# Designing a minibinder for a bacterial NADPH azoreductase

The binder covers a patch of bacterial NADPH azoreductase made largely of loops, where exposed backbone and polar side chains lie among hydrophobic ones. All structures and binding outcomes described here come from calculation, not measurement.

Target sequence: MGKPSIIAIVGSLRKDSFNRQLAKKAKEIIGGRAEFEILEYSDVPLFNQDTEFPAPEAVKRVRDIVKAADGIWFFTPEYNHYFPGVLKNLIDWLSRSVSRDIPPLLSGKPAAISGVTPSMSGTGIAQDHLVTLISFLNMHIMNVPRLTIPNVMQQLDEGGNLLLTASAPYLEKQADAFIRFIEEKKK

Starting binder, 66 residues: SKINLVLEERDGGNEIYVVVTIDGKKYEFNIAEEVDEWIKRELSQYSEKDKKFIRKVLTIAKGEMQ

The predicted pose of the binder on its target:
């Protein structure tokens, strides 16, 4: 029985974003229980039907990575009460039919959702919009637990890096739950 | 130094500030400003260690609050 594979999709592309740091914390917590990789997708172009076929090389790469994943874990900031446009663009590409013989790539994939923000929102509104989107795409969302982390500047170390104090036990519980969720959905 | 940073949304979210408190003294960073220019203007009296920490956190927080 092989380890499950988890692909983390971070909604912000900045390398030191709090949501990327949150994904790295999740990777540490998961440890050896799963293969855990943060998807690099900054080279994915804006979706344009004029360039849909043949698929751009970056799109082929992210499609292959997501296709192989046993679960997808989203880590999103909240921009303008929404998840970022770059995340939407990636999902738009991932949602496209490749051929009539290839099943929809995202359909049936287990999904977890987390977010961290300096604000009081905890990314909650952005997460609700993401749930609407990926539910339409028939992803299997682990809605309990989701993780919303507000006021993140109160959870930094002396170097200004994420040190999750009050939130760490909740991320641990979410990680444990997602591993079980993936295993249950594969059966 | 004891540094605390708190985000404040004002005017219904139309203006976003980070209130930076250093040893009890408060400074306000509007996220529309450039971080380095604001630090140079408002915090020049503080150590390079403190300014480096504040610069890092403000830069990341600004990027998360589009």
């Amino acid at each position: 029985m092989g380890k499950p594979s988890i692909i983390a999709i971070v909604g912000s592309l900045r390398k030191d974003s709090f949501n990327r740091q949150l994904a790295k914390k999740a990777k540490e917590i998961i440890g050896g229980r799963a293969e855990f990789e943060i998807l690099e997708y900054s080279d994915v172009p804006l979706f344009n039907q004029d360039t849909e076929f043949p698929a751009p090389e970056a799109v082929k790469r992210v499609r292959d990575i997501v296709k192989a994943a046993d679960g997808i874990w989203f880590f999103t900031p909240e921009y303008n009460h929404y998840f970022p446009g770059v995340l939407k663009n990636l999902i738009d590409w991932l949602s496209r039919s490749v051929s009539r013989d290839i099943p929809p790539l995202l359909s049936g994939k287990p999904a977890a959702i987390s977010g961290v923000t300096p604000s009081m929102s905890g990314t909650g509104i952005a997460q609700d919009h993401l749930v609407t989107l990926i539910s339409f795409l028939n992803m299997h969302i682990m809605n309990v637990p989701r993780l919303t982390i507000p006021n993140v500047m109160q959870q930094l170390d002396e170097g200004g890096n994420l040190l999750l104090t009050a939130s760490a036990p909740y991320l641990e519980k979410q990680a444990d739950a997602f591993i079980r969720f993936i295993e249950e959905k594969k059966k | 130094s004891k540094i605390n940073l708190v985000l404040e949304e004002r005017d219904g979210g139309n203006e976003i500030y980070v209130v930076v408190t250093i040893d009890g003294k408060k400074y306000e960073f509007n996220i529309a400003e450039e971080v380095d220019e604001w630090i140079k203007r408002e915090l020049s009296q503080y150590s390079e260690k403190d300014k480096k920490f504040i610069r890092k956190v403000l830069t990341i927080a600004k990027g998360e609050m589009q």

The binder's second helix runs from target E158–G160 past F18 and P118 toward Y79, while its first strand lies along target M153 and Q154. Each variant is made from the running best and compared with it.

## 1. What does E9K/F53R/I60Q/Q66S do?

It underperforms in silico, so the starting design stays. Binder F53 and I60 had rested against target E158–G160 and D16–F18, respectively, and both become polar. Lost hydrophobic packing may matter, but the variant has no reliable pose and no single change can be blamed.

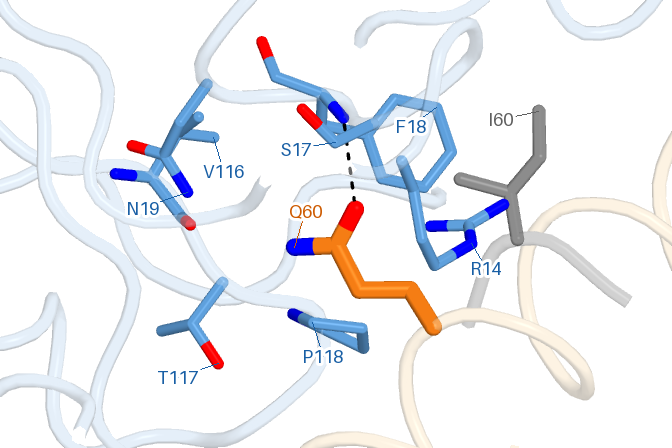
I60Q near target R14, F18 and P118, with the old side chain gray, the new one orange and target residues blue. Throughout, dashed lines are the polar contacts of just the one model drawn; a bond that most other predictions lack is treated as absent in the text.

## 2. How does I60N fare?

It is predicted to strengthen binding and becomes the running best. On the second helix, isoleucine only packed against target D16, S17 and F18. Asparagine keeps the F18 contact and hydrogen-bonds to target R14 and the D16 backbone. A small amide seems to suit this polar rim, even though binder L5 loses its packing with target M153 and binder K56 its bond to target G159.

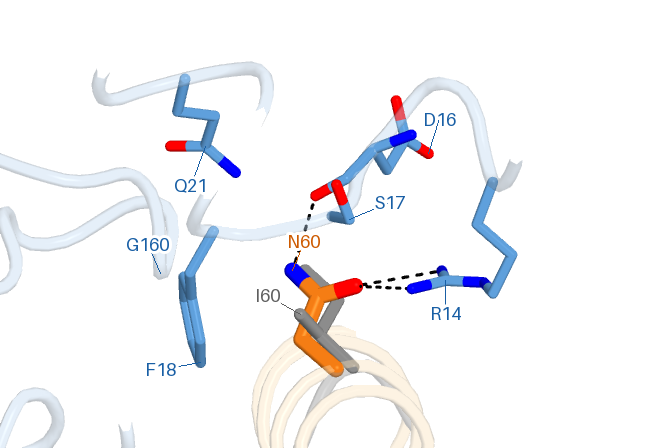
I60N beside target R14, D16 and F18.

## 3. What comes of L5Y/L7K/K56R/A61T?

The calculation strongly disfavors it, and it is dropped. Binder L7 had nestled against target P118, S119 and M153, and binder A61 against P118. Charge or polarity may be unwelcome on that largely nonpolar surface, though without a dependable pose the cause remains open.

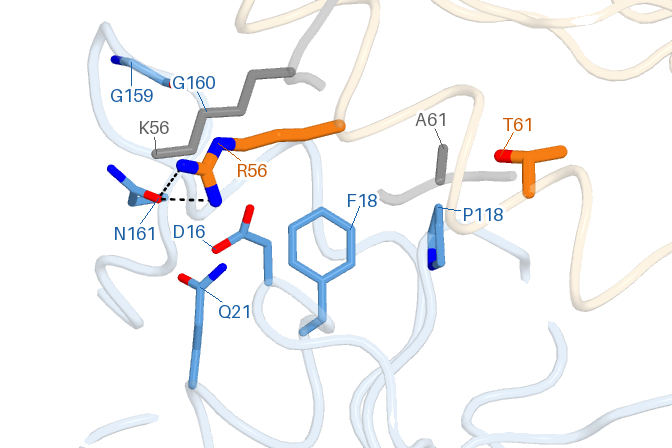
K56R and A61T with target F18, P118, G159 and N161.

## 4. What about K2N/N4D/N60I?

This variant underperforms in silico and is set aside. Binder D4 gains a hydrogen bond to target Q154, while position 2 still has no steady contact. Restoring I60 gives up the bonds to target R14 and D16, the likeliest cause given variant 2.

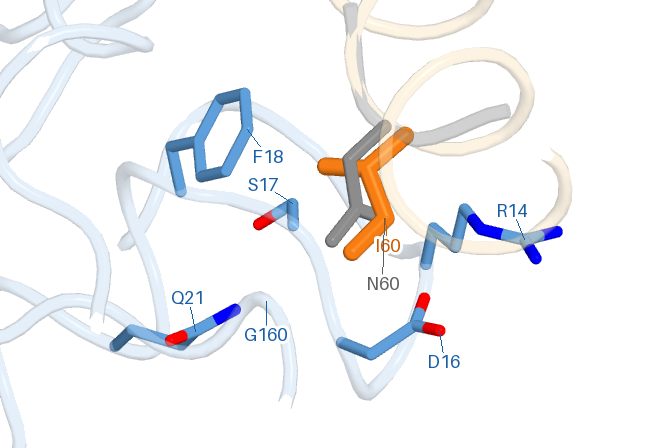
N60I beside target R14, D16 and F18.

## 5. How does V57Q/T59W/E64Q compare?

It is predicted to weaken binding greatly and is discarded. On the second helix, V57 had packed against target M153 and L156, T59 had grazed target R14, and E64 had hydrogen-bonded to target F18 and N19. No trustworthy pose emerges, perhaps because both a hydrophobic and a polar anchor are disturbed.

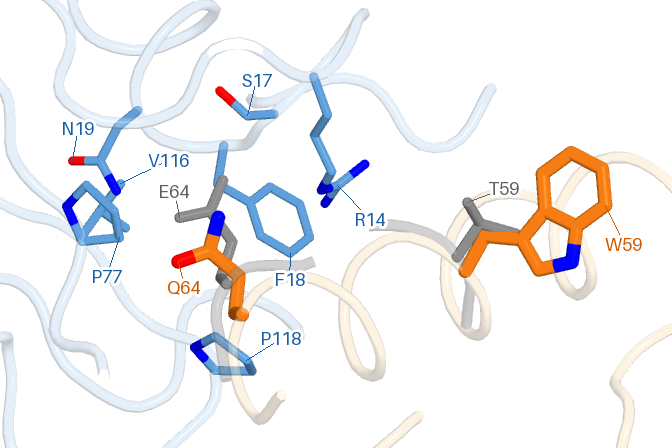
E64Q and T59W near target R14, F18 and N19.

## 6. What is the effect of D23N?

The calculation is about neutral on it, and the running best stays. Neither residue in this binder loop makes steady contact with the target, so the charge probably matters little to the interface.

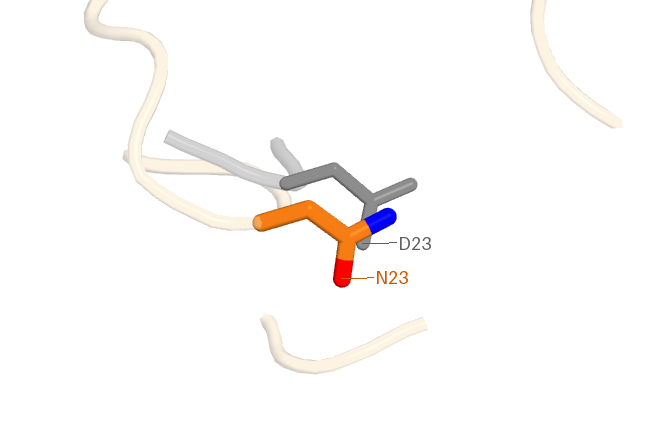
D23N, with no target residue close enough to draw.

## 7. What happens with V6E/F53R/Q66V?

It performs about the same in silico and is not kept. Binder R53 trades phenylalanine's broad contact with target E158–G160 for packing and a backbone hydrogen bond at E158, possibly an even exchange. Binder E6 remains marginal, and V66 preserves the contact with target Y79 and the backbone bond to N80.

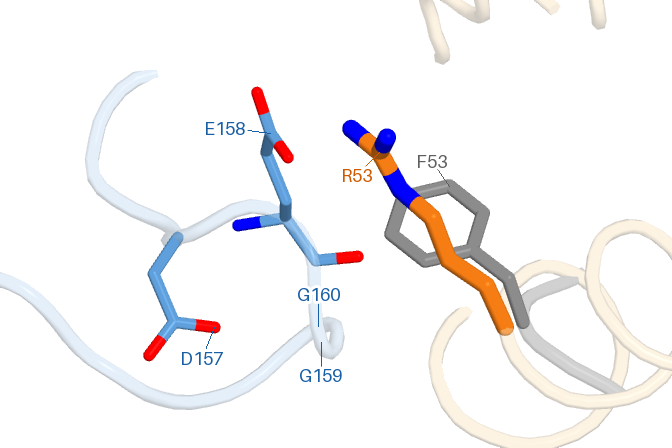
F53R beside target D157–G160.

## 8. Where does N4P/A61M/E64H lead?

It underperforms badly in silico and is dropped. It cannot be placed reliably, and each change is suspect. Proline can disrupt the binder's first strand, methionine may crowd target P118 where alanine fitted, and histidine may not reproduce glutamate's bonds to target F18 and N19.

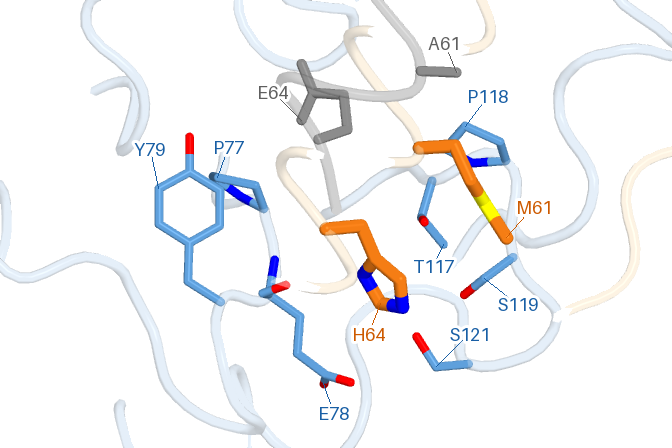
E64H and A61M near target Y79, P118 and S119.

## 9. How is K56H/E64Q/Q66S judged?

The calculation disfavors it, leaving the running best in place. Binder K56 had hydrogen-bonded to target N161, E64 to target F18 and N19, and Q66, through its backbone, to target N80. The new pose is too uncertain to show which bonds survive.

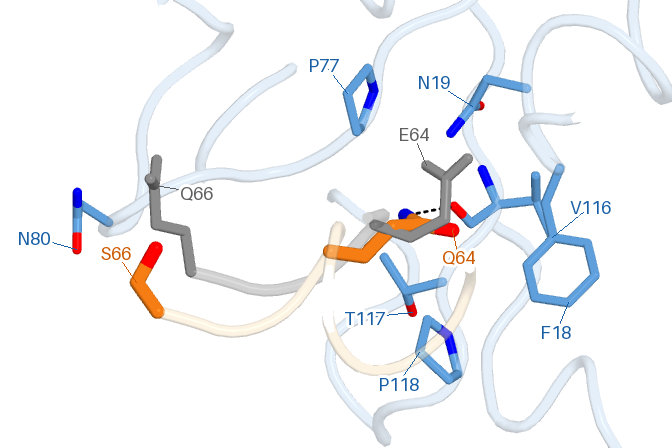
E64Q and Q66S with target F18, N19 and N80.

## 10. What does E64M do alone?

It is predicted to weaken binding and is not kept. This change alone leaves the binder without a reliable pose. Methionine has roughly glutamate's reach but cannot match its hydrogen bonds to target N19 and the F18–N19 backbone, which suggests that this site needs the carboxylate.

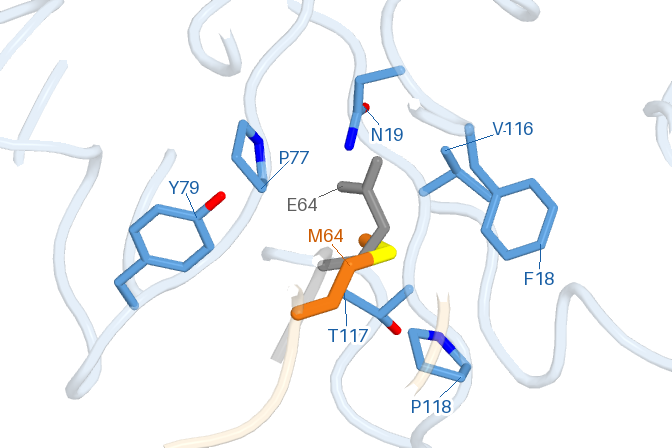
E64M among target F18, N19 and P118.

## 11. What follows from L5Y/F53H/G63I?

It underperforms in silico and is set aside. Binder Y5 lies against target M153 and binder I63 against target R14, but their backbone bonds to target Q154 and Y79 are gone. Binder H53 reaches only target G159. The pose shifts, and binder E64 gains a salt bridge to target R14 while losing a bond to N19. The new contacts apparently do not repay the losses.

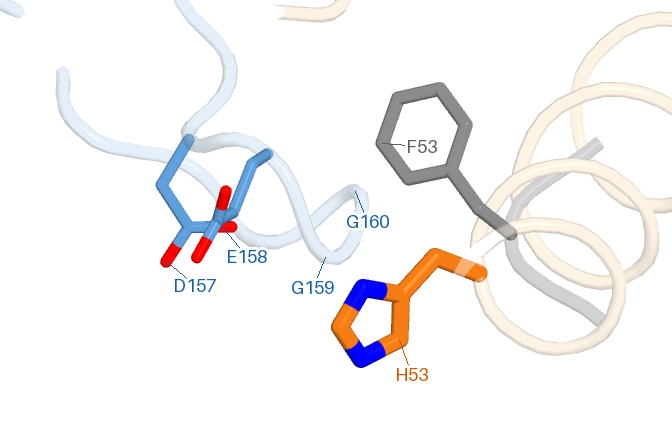
F53H beside target D157–G160.

## 12. How does V6N/F53Y/A61V perform?

The calculation favors it, and all three changes carry forward. On the first strand, N6 turns a glancing contact into a hydrogen bond with target Q154. On the helix, Y53 keeps a ring against target E158–G160, and V61 reaches target M153 as well as P118. Binder E64 adds a salt bridge to target R14 and a bond to S17. A closer fit is plausible, but no change can be credited alone.

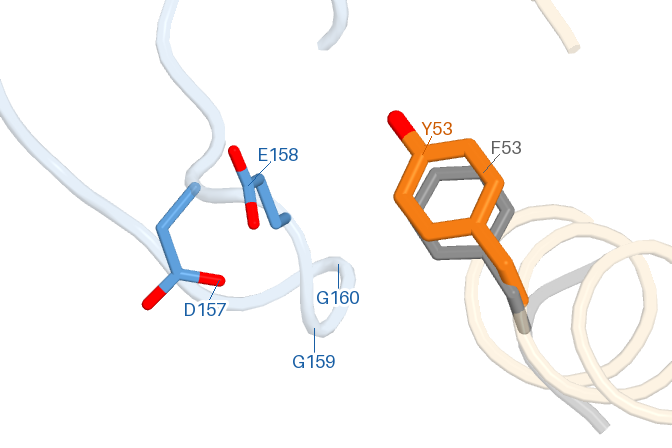
F53Y beside target D157–G160.

## 13. What about L5Y/N60S/V61W/E64R?

Predicted binding weakens sharply, so the variant is discarded. No convincing pose is found. Arginine at binder position 64 could repel target R14, glutamate's former partner, while S60 may be too short to bond with target R14 and D16. W61 may also overfill the space by target P118 and M153.

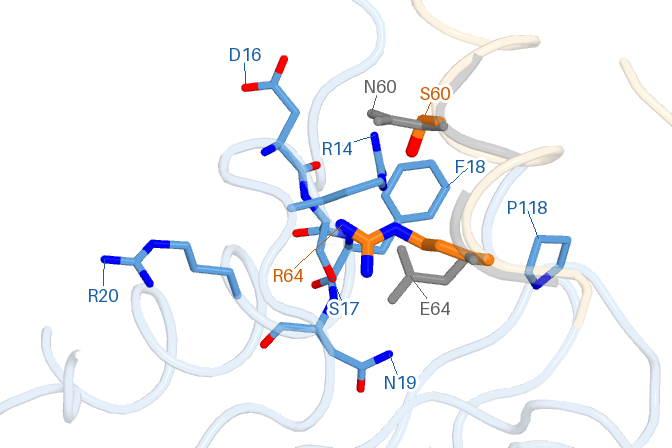
E64R and N60S, laid onto the earlier design's pose, near target R14, D16 and N19.

## 14. What does G63N/Q66V bring?

It outperforms the running best in silico and replaces it. Where G63 made a backbone bond to target Y79, binder N63 leans on target R14. The binder's last residue, which had only brushed Y79, now packs against it and pairs backbones with target N80. Binder K56 also regains its bond to target G159. The tail may be better seated, although Q66V was also part of the neutral variant 7.

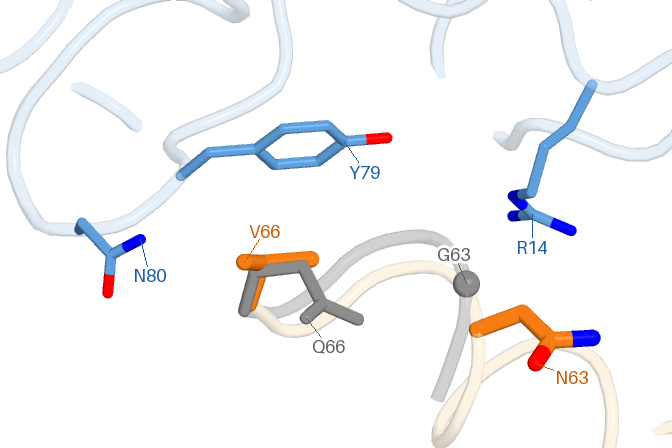
Q66V and G63N with target R14, Y79 and N80.

## 15. How does K56T/V57L fare?

It is heavily disfavored by the calculation and is dropped. Binder T56 loses lysine's hydrogen bonds to target G159 and N161, probably for lack of reach. Its helix neighbor L57 keeps valine's contact with target L156 but loses M153. Either loss could contribute.

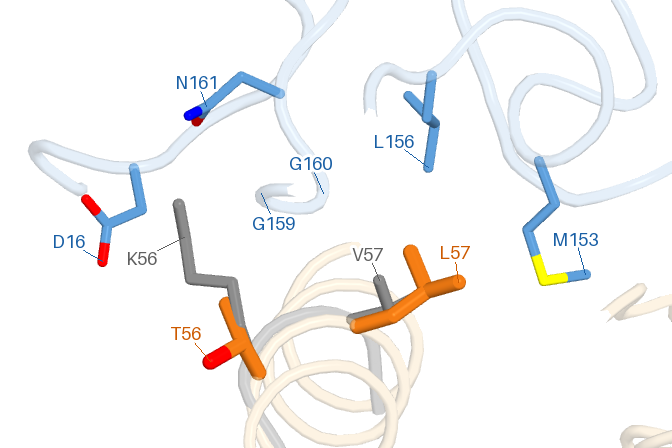
V57L and K56T near target M153, L156, G159 and N161.

## 16. What comes of N4K/L5M/L7Y/R10K?

These first-strand changes are predicted to strengthen binding and are kept. Binder Y7 covers target P118 and S119, where leucine touched S119 and M153. Binder M5 keeps the backbone bond to target Q154 but loses the M153 packing, and K4 and K10 have no steady contacts. Aromatic rings often sit well on proline, making Y7 a plausible contributor, though it is never tested alone.

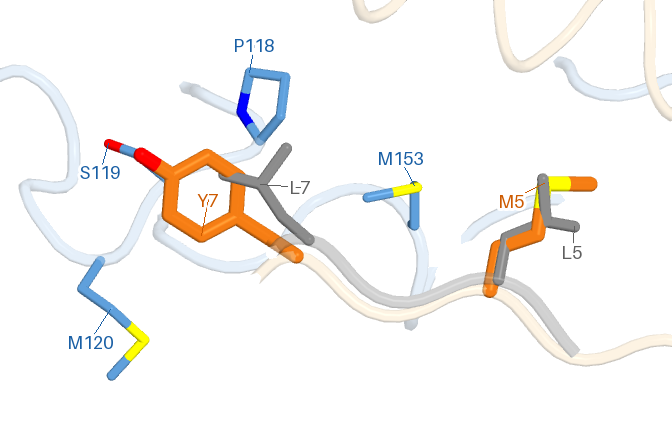
L7Y and L5M near target P118, S119 and M153.

## 17. What happens with N63D/M65Y?

It underperforms by a wide margin in silico and is not adopted. Binder D63, still against target R14, gains a salt bridge to it and a hydrogen bond to target S12. However, Y65 in the tail loses methionine's contact with target P118, binder K56 lets go of target G159, and binder N60 stops packing against target D16. These losses may outweigh the new charge pair.

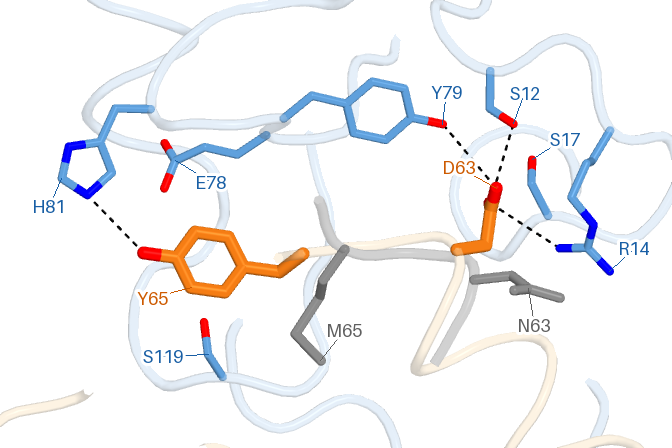
N63D and M65Y with target S12, R14, Y79 and S119.

## Which design comes out on top?

Variant 16 is the overall best, and the calculation strongly favors it over the start. It carries N4K/L5M/V6N/L7Y/R10K/F53Y/I60N/A61V/G63N/Q66V, and its interface is predicted with confidence.

Final sequence: SKIKMNYEEKDGGNEIYVVVTIDGKKYEFNIAEEVDEWIKRELSQYSEKDKKYIRKVLTNVKNEMV

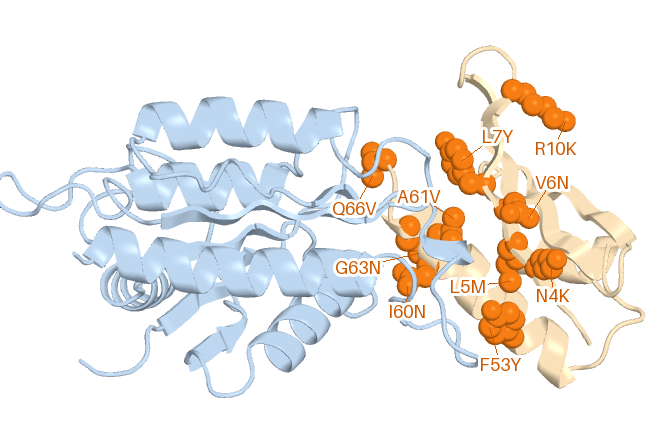
The final complex, with the target pale blue, the binder pale orange and side chains that differ from the start as orange spheres.

## What does this target want from a binder?

The predictions favor a second helix with polar anchors facing target R14–N19: asparagine at binder position 60 and glutamate at 64, each supported by a single change. The other preferences are inferred from combined changes. They include an aromatic ring at 53 against target E158–G160, a long lysine at 56 reaching target G159 and N161, and compact valines at 57 and 61 against target M153, L156 and P118.

Around that helix, the favored design bonds to target Q154 through binder positions 5 and 6 and covers target P118 with Y7 and M65. It also rests N63 on target R14 and V66 on target Y79.

The predictions argue against replacing binder E64 and, less certainly, against shortening K56, putting a charge at 7, or placing bulky residues at 61 or tyrosine at 65. They tend to favor new bonds when the existing anchors stay in place.